# Fitting a nanobody to Vps25

How do you cover a greasy patch on a protein when it is hemmed in by charges? Methionine and leucine invite close packing, but the arginines, lysines and acids around them need either water or a polar partner. That was the problem posed by our site, a stretch of helices and loops on vacuolar protein-sorting-associated protein 25 (Vps25) from Schizosaccharomyces.

Here is the target: MRVPSIYNFPPFFTRQLNDNTWHSQKAAWQMWILLWCRENRQTSITINPELLESSLLHNSTIHRTLPLSVFREIVEDMVKQNLAEWTEKRNPKDVFWVYWRSISEWGNMILKWLSDMGREGSICTFYELQEQYKEVDCLDEVLLHKVLELLMKKGNIELMKGSSGKYSGFKVLKA

And here is the starting nanobody: DVQLVESGGGLVQPGGSLRLSCAASESISMFTIMAWYRQGPGEQRELVAVIFSTGITVYADSVKGRFTISRDNAKNMVYLLMSNLRPEDTAVYYCNRGIGDPWGQGTQVTVSS

Backbone model:
Amino acid sequence: MRVPSIYNFPPFFTRQLNDNTWHSQKAAWQMWILLWCRENRQTSITINPELLESSLLHNSTIHRTLPLSVFREIVEDMVKQNLAEWTEKRNPKDVFWVYWRSISEWGNMILKWLSDMGREGSICTFYELQEQYKEVDCLDEVLLHKVLELLMKKGNIELMKGSSGKYSGFKVLKA
Amino acid sequence: DVQLVESGGGLVQPGGSLRLSCAASESISMFTIMAWYRQGPGEQRELVAVIFSTGITVYADSVKGRFTISRDNAKNMVYLLMSNLRPEDTAVYYCNRGIGDPWGQGTQVTVSS
Repeated sequence: MRVPSIYNFPPFFTRQLNDNTWHSQKAAWQMWILLWCRENRQTSITINPELLESSLLHNSTIHRTLPLSVFREIVEDMVKQNLAEWTEKRNPKDVFWVYWRSISEWGNMILKWLSDMGREGSICTFYELQEQYKEVDCLDEVLLHKVLELLMKKGNIELMKGSSGKYSGFKVLKA
Repeated sequence: DVQLVESGGGLVQPGGSLRLSCAASESISMFTIMAWYRQGPGEQRELVAVIFSTGITVYADSVKGRFTISRDNAKNMVYLLMSNLRPEDTAVYYCNRGIGDPWGQGTQVTVSS
């Protein structure tokens, strides 16, 4: 993955005190987080000490690492911008979704696939969807459900419960 | 996939200006990132500018203060206004939705002294 040139600039890894410089630094980190997640097909991040060893926060060429406290500050701003979303409602919040594709974009991709495969009027399980359409296999169960709920609200599908009482599939109404 | 078509390139003198356009075949309002990249002769493609869905922008250091990225969601257009151009800005410029494939044909910008 080609890294932005600022990622090789050592002060990039230290929270800048000047407000204008900080706002620029924050935006550049948010760009990097989105690009890194897309390249790695990763839709969520867990904030833990192991993250400090990842190529997301650690640049081994210049021996610099972004502190987790600064990372959290950047992520909180991403959440305010709807570029990310915490998976937890209460503290501690350690896991968040990263929207390098929006829920709407994921939904449109699924609808197009359903149409291309001639699935209107048929039933599709969550397992079948992710097995047959690998583009969406990076979505965790909760995030996939959120995407499908959007499609249901738009009238494209009807969510269906399996024998366990949990949603496990859907009927394609209009793709 | 969304088709992106770049235009507006050309031959320009150092210190000149150009406005590149990127026309999208579908709505761009749902895309988190739109970006311009460039590739000079014998070089790898590099990120030039990014614009978030919120309107926040990020620039490569080499173009900061000289280039301006913008988006018009109503027209499904992304623009790159380039001013004070230098020979080093000579490259094929590509519009992309932030990451990877597919790439369009790009638009050539040549800054000759």

I number each chain sequentially, without an antibody numbering scheme. Every structure and outcome you will hear about was computed, not measured.

At the outset, the binder's CDR1 loop lay against target S102 to N108, CDR2 covered target M31 and its neighbours, and CDR3 reached toward target R38. A script made each mutant from the running best, and every change was in the binder.

## 1. I99→G

Given I99→G, the model expected greatly improved binding. The isoleucine in CDR3 had packed against target L35 and R38, while glycine made no lasting contact, so the contacts alone do not explain the gain. Perhaps the branched side chain crowded the site, or glycine let the backbone bend more comfortably. This mutant became the running best.

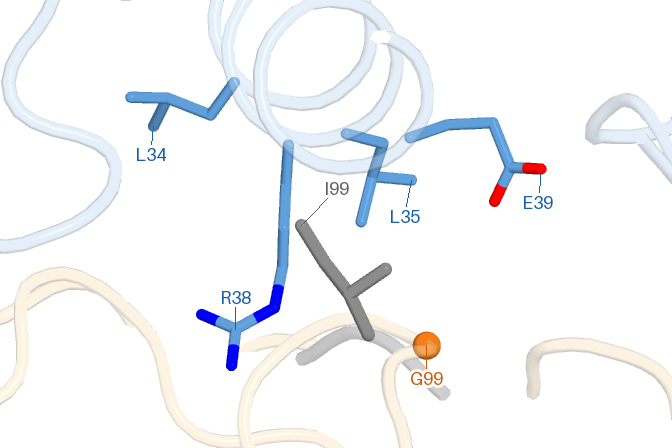
I99→G near target L35 and R38, with the old side chain gray, the new one orange and target residues blue, as in all the close-ups. Each close-up shows one of several predicted models, with close polar atoms joined by dashes; the description keeps to bonds found in a majority of the models.

## 2. R97→F

With R97→F, the binder's predicted hold was far weaker. This CDR3 arginine had formed a salt bridge with target E105, despite lying near the positive target residues R38 and R101. Phenylalanine has no charge to offer that glutamate, and the mutant could not be placed with confidence.

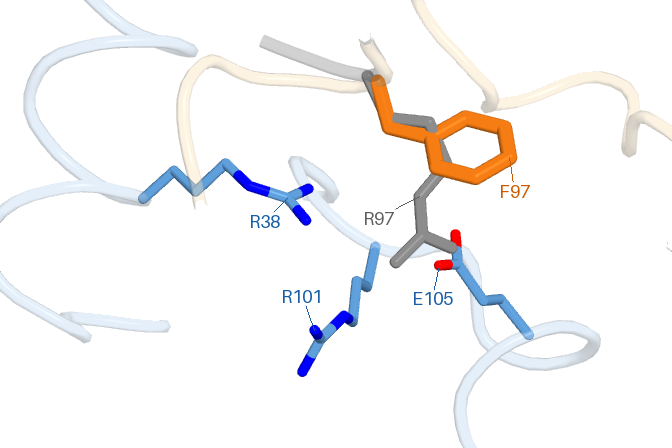
R97→F laid onto the earlier pose, with target R38, R101 and E105.

## 3. R97→H

Once we considered R97→H, expected binding fell far below the running best. Histidine only grazed target R38 and E105. Being shorter than arginine and mostly neutral, it was probably unable to stand in for the salt bridge.

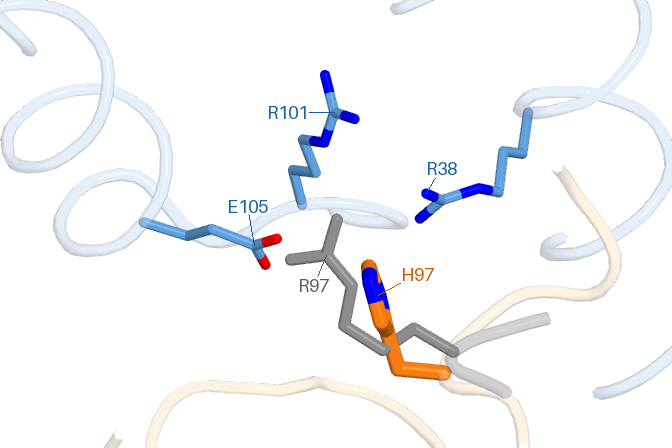
R97→H with target R38, R101 and E105.

## 4. R97→E

The R97→E mutant's affinity was estimated to be much lower than that of the running best. Reversing the charge did create a salt bridge with target R38. But the bridge to target E105 disappeared, as did binder M30's packing on that residue. Apparently, one ion pair was no substitute for the other.

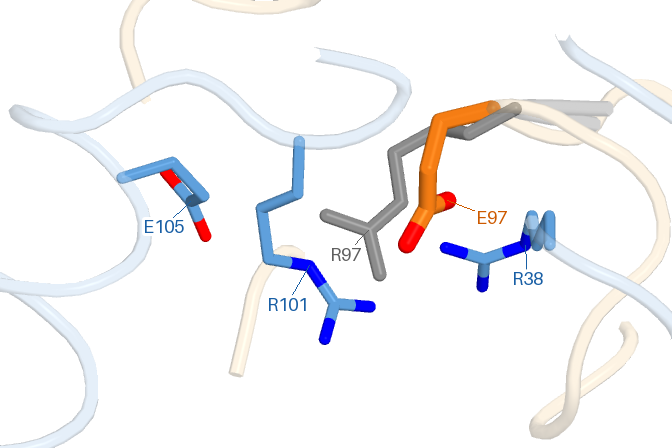
R97→E with target R38, R101 and E105.

## 5. G98→Q

For G98→Q, the computed strength of binding shrank sharply. This CDR3 glycine had only brushed target L35 and R38, and with glutamine there the model found no reliable arrangement. A residue can touch very little and still matter, perhaps because it leaves room or permits a tight turn.

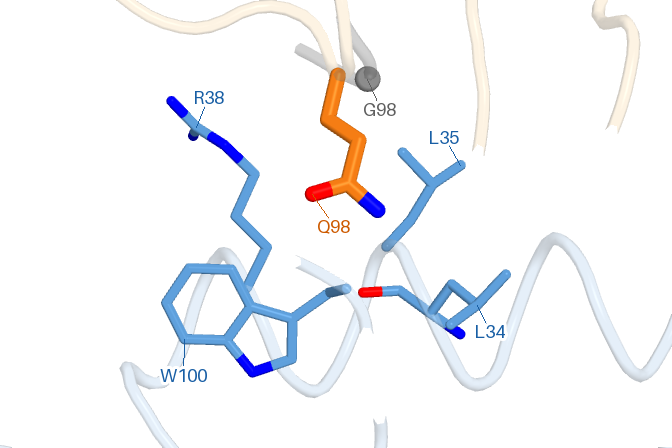
G98→Q with target L34, L35, R38 and W100.

## 6. G98→N

Given G98→N, the model expected severely diminished binding. Asparagine is shorter than glutamine and often tolerates glycine-like backbone angles, yet the light contact with target L35 and R38 again gave way to an uncertain placement. I would infer that there was little room here for a side chain.

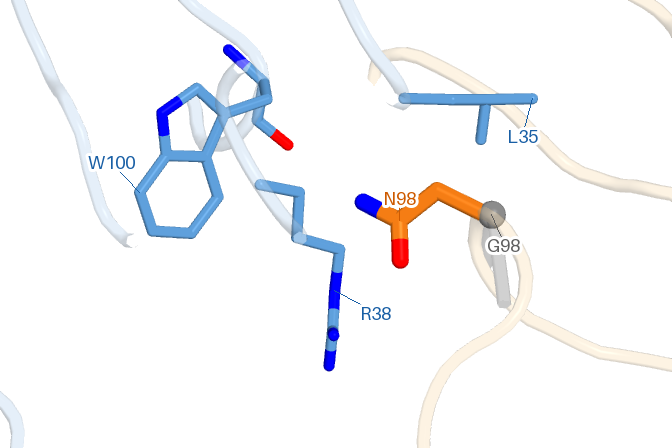
G98→N with target L35, R38 and W100.

## 7. G100→L

In the G100→L mutant, the modelled hold was essentially unchanged. Where this CDR3 glycine had skimmed target R38, leucine packed against target R38, W100 and R101. Binder G98 also gained a backbone hydrogen bond to target R38, and binder R97 was no longer close to that like charge. The contacts do not tell us why all this brought no benefit, and we kept the glycine.

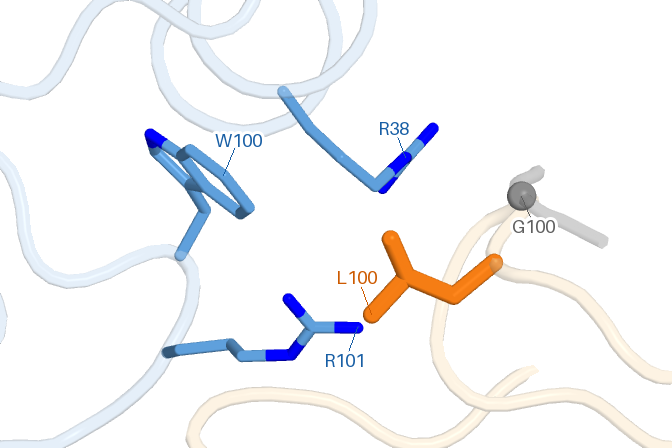
G100→L with target R38, W100 and R101.

## 8. F31→N/T32→G

With F31→N/T32→G, binding was expected to drop steeply relative to the running best. In CDR1, F31 had rested on target E105, while T32 had packed against target L34, Y99 and W100 and hydrogen-bonded to the backbone of Y99. The mutant had no dependable pose. Losing the ring, losing the hydroxyl or loosening the loop could each have contributed.

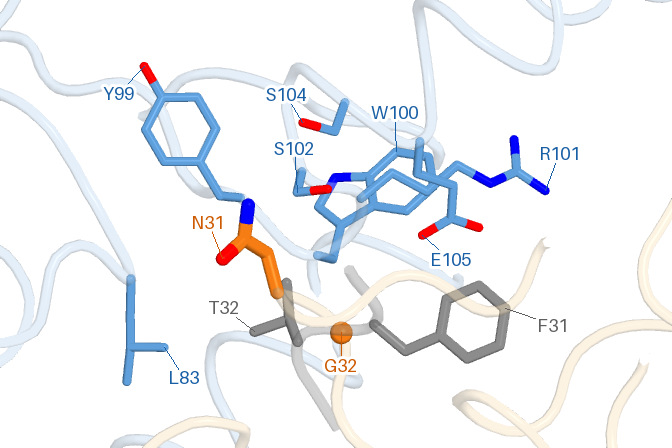
F31→N/T32→G laid onto the earlier pose, with target residues including Y99, W100 and E105.

## 9. M30→L

The affinity of M30→L was estimated to be close to that of the running best. Leucine preserved this CDR1 position's backbone hydrogen bond to target S102, but gave up methionine's packing on target S104, E105 and N108. That suggests the packing contributed little. Methionine stayed.

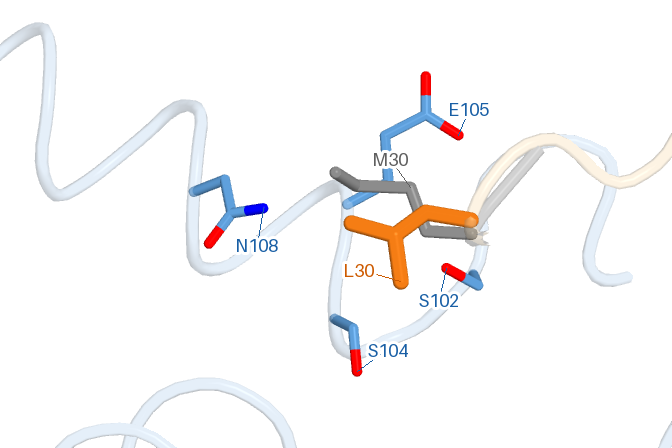
M30→L with target S102, S104, E105 and N108.

## 10. F52→Y

For F52→Y, the predicted strength of binding grew. The CDR2 phenylalanine had packed on target Q30, M31 and L83. Tyrosine packed on target Q30, Q81 and L83 and added a hydrogen bond to Q30. A ring tipped with a hydroxyl plausibly suits this border between greasy and polar surface.

The pose also shifted, so the hydrogen bond may not be the whole story. Binder I33 settled against target M31 and L83, and binder T32 traded target L34 for S102. Binder E46 lost its salt bridge with target R2, and binder V58 left target A28. We carried Y52 forward.

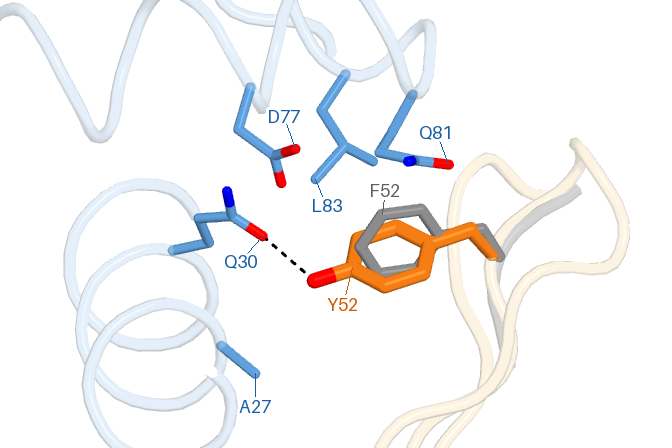
F52→Y with the old binder laid onto the new pose, near target Q30, Q81 and L83.

## 11. F31→S/R97→Q

Given F31→S/R97→Q, the model expected much poorer binding. Binder S31 hydrogen-bonded to target E105 where the ring had packed, and binder S29 bonded to it too. But binder Q97 made no persistent contact in place of the salt bridge, and binder M30 lost its hydrogen bond to target S102 and some packing. The earlier mutants make the missing arginine a likely culprit, though we cannot separate the two changes.

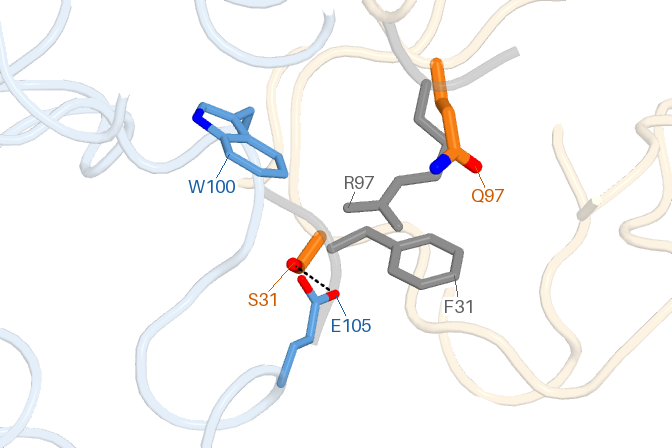
F31→S/R97→Q with target W100 and E105.

## 12. Y52→E

With Y52→E, the binder's computed hold was far weaker. Tyrosine had hydrogen-bonded to target Q30 and packed on target Q81 and L83, whereas the glutamate mutant yielded no trustworthy structure of the complex. Glutamate can accept hydrogen bonds, but it lacks the flat packing surface and would probably put a charge uncomfortably near that leucine.

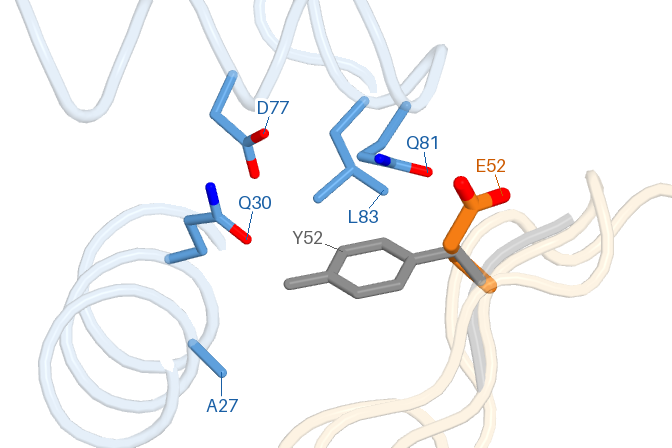
Y52→E laid onto the earlier pose, with target Q30, D77, Q81 and L83.

## 13. F31→Y/I56→R

Once we considered F31→Y/I56→R, binding was expected to increase relative to the running best. Binder Y31 packed on target E105, just as phenylalanine had. In CDR2, R56 kept isoleucine's packing on target Q81 and added a salt bridge to target D77, although it approached the like-charged target K26.

Elsewhere, binder L47 gained packing on target A27, binder G99 made a backbone hydrogen bond to target R38, and binder T32 stopped packing on target Y99. The salt bridge is a tempting explanation, but neither change was tested alone. Both went into the running best.

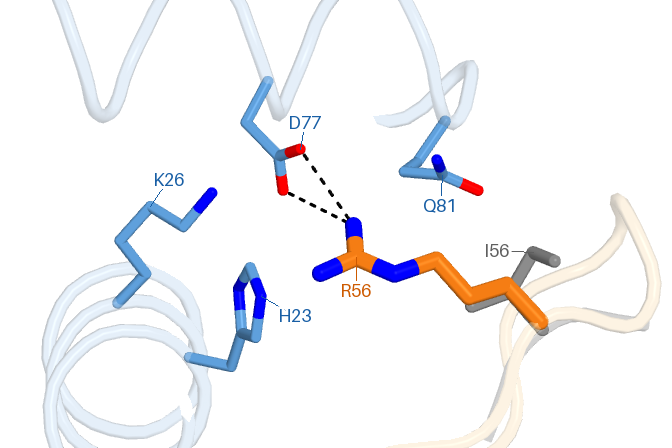
I56→R with target H23, K26, D77 and Q81.

## 14. M30→I/R56→S

The affinity of M30→I/R56→S was estimated to be about level with the running best. Binder I30 kept the backbone hydrogen bond to target S102 and the packing on target S104 and E105, losing N108. Binder S56 hydrogen-bonded to target Q81, shedding both the bridge to target D77 and the closeness to target K26. So that bridge looked dispensable, at least in this combination. We adopted neither change.

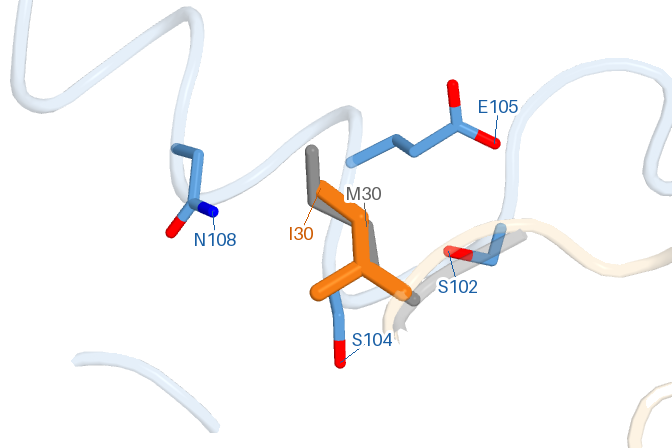
M30→I with target S102, S104, E105 and N108.

## 15. R97→S

For R97→S, the modelled strength of binding fell dramatically. Arginine had been bridging to target E105 and hydrogen-bonding to the backbone of target W100. Serine did neither, and merely grazed target M31 in a shifted pose. Binder M30's backbone bond moved from target S102 to E105, and binder Y31 lost its packing on E105. The arginine seems to have helped hold CDR1 in position, and it stayed.

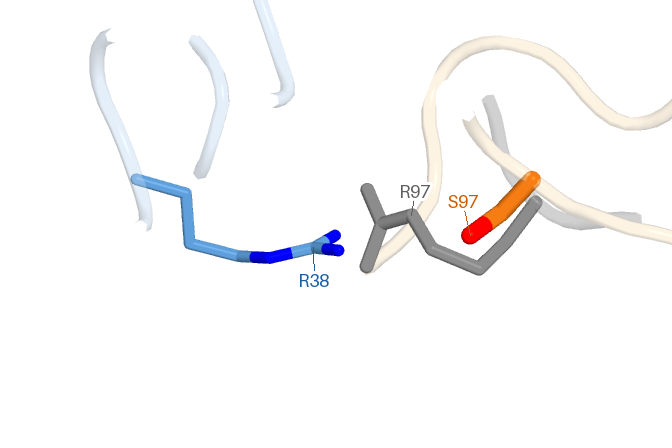
R97→S with the old binder laid onto the new pose, near target R38.

## What this target wants

The best design overall came from mutant 13 and carried F31→Y/F52→Y/I56→R/I99→G. Its interface was modelled with confidence, and its predicted binding was far stronger than at the start.

Here is its sequence: DVQLVESGGGLVQPGGSLRLSCAASESISMYTIMAWYRQGPGEQRELVAVIYSTGRTVYADSVKGRFTISRDNAKNMVYLLMSNLRPEDTAVYYCNRGGGDPWGQGTQVTVSS

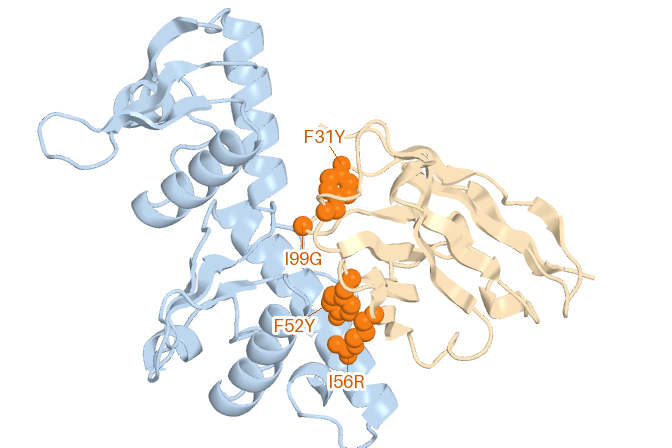
The final complex, with the target pale blue, the binder pale orange and side chains that differ from the start as orange spheres.

So what do the predictions favor? In CDR3, they favor arginine at binder position 97, long and positive enough to pair with target E105 and reach the backbone of target W100. Next to it they favor glycines at 98 and 99, with the loop's backbone meeting target R38. In CDR2, they favor tyrosine at 52, packing on target L83 while bonding to target Q30.

In CDR1, they support keeping an aromatic ring at 31 against target E105 and threonine at 32 against the backbone of target Y99, though both were changed only in pairs. Binder I33, Y37 and L47 covered target M31 in the final model, but were never varied. There was latitude at binder 30, where methionine, leucine and isoleucine all kept the backbone bond to target S102, and at 100 and probably 56.

The predictions argue against replacing binder R97, adding bulk at 98 or 99, and putting an acid at 52. On this surface, they rewarded well-placed polar groups and a lean CDR3 more than sheer added contact.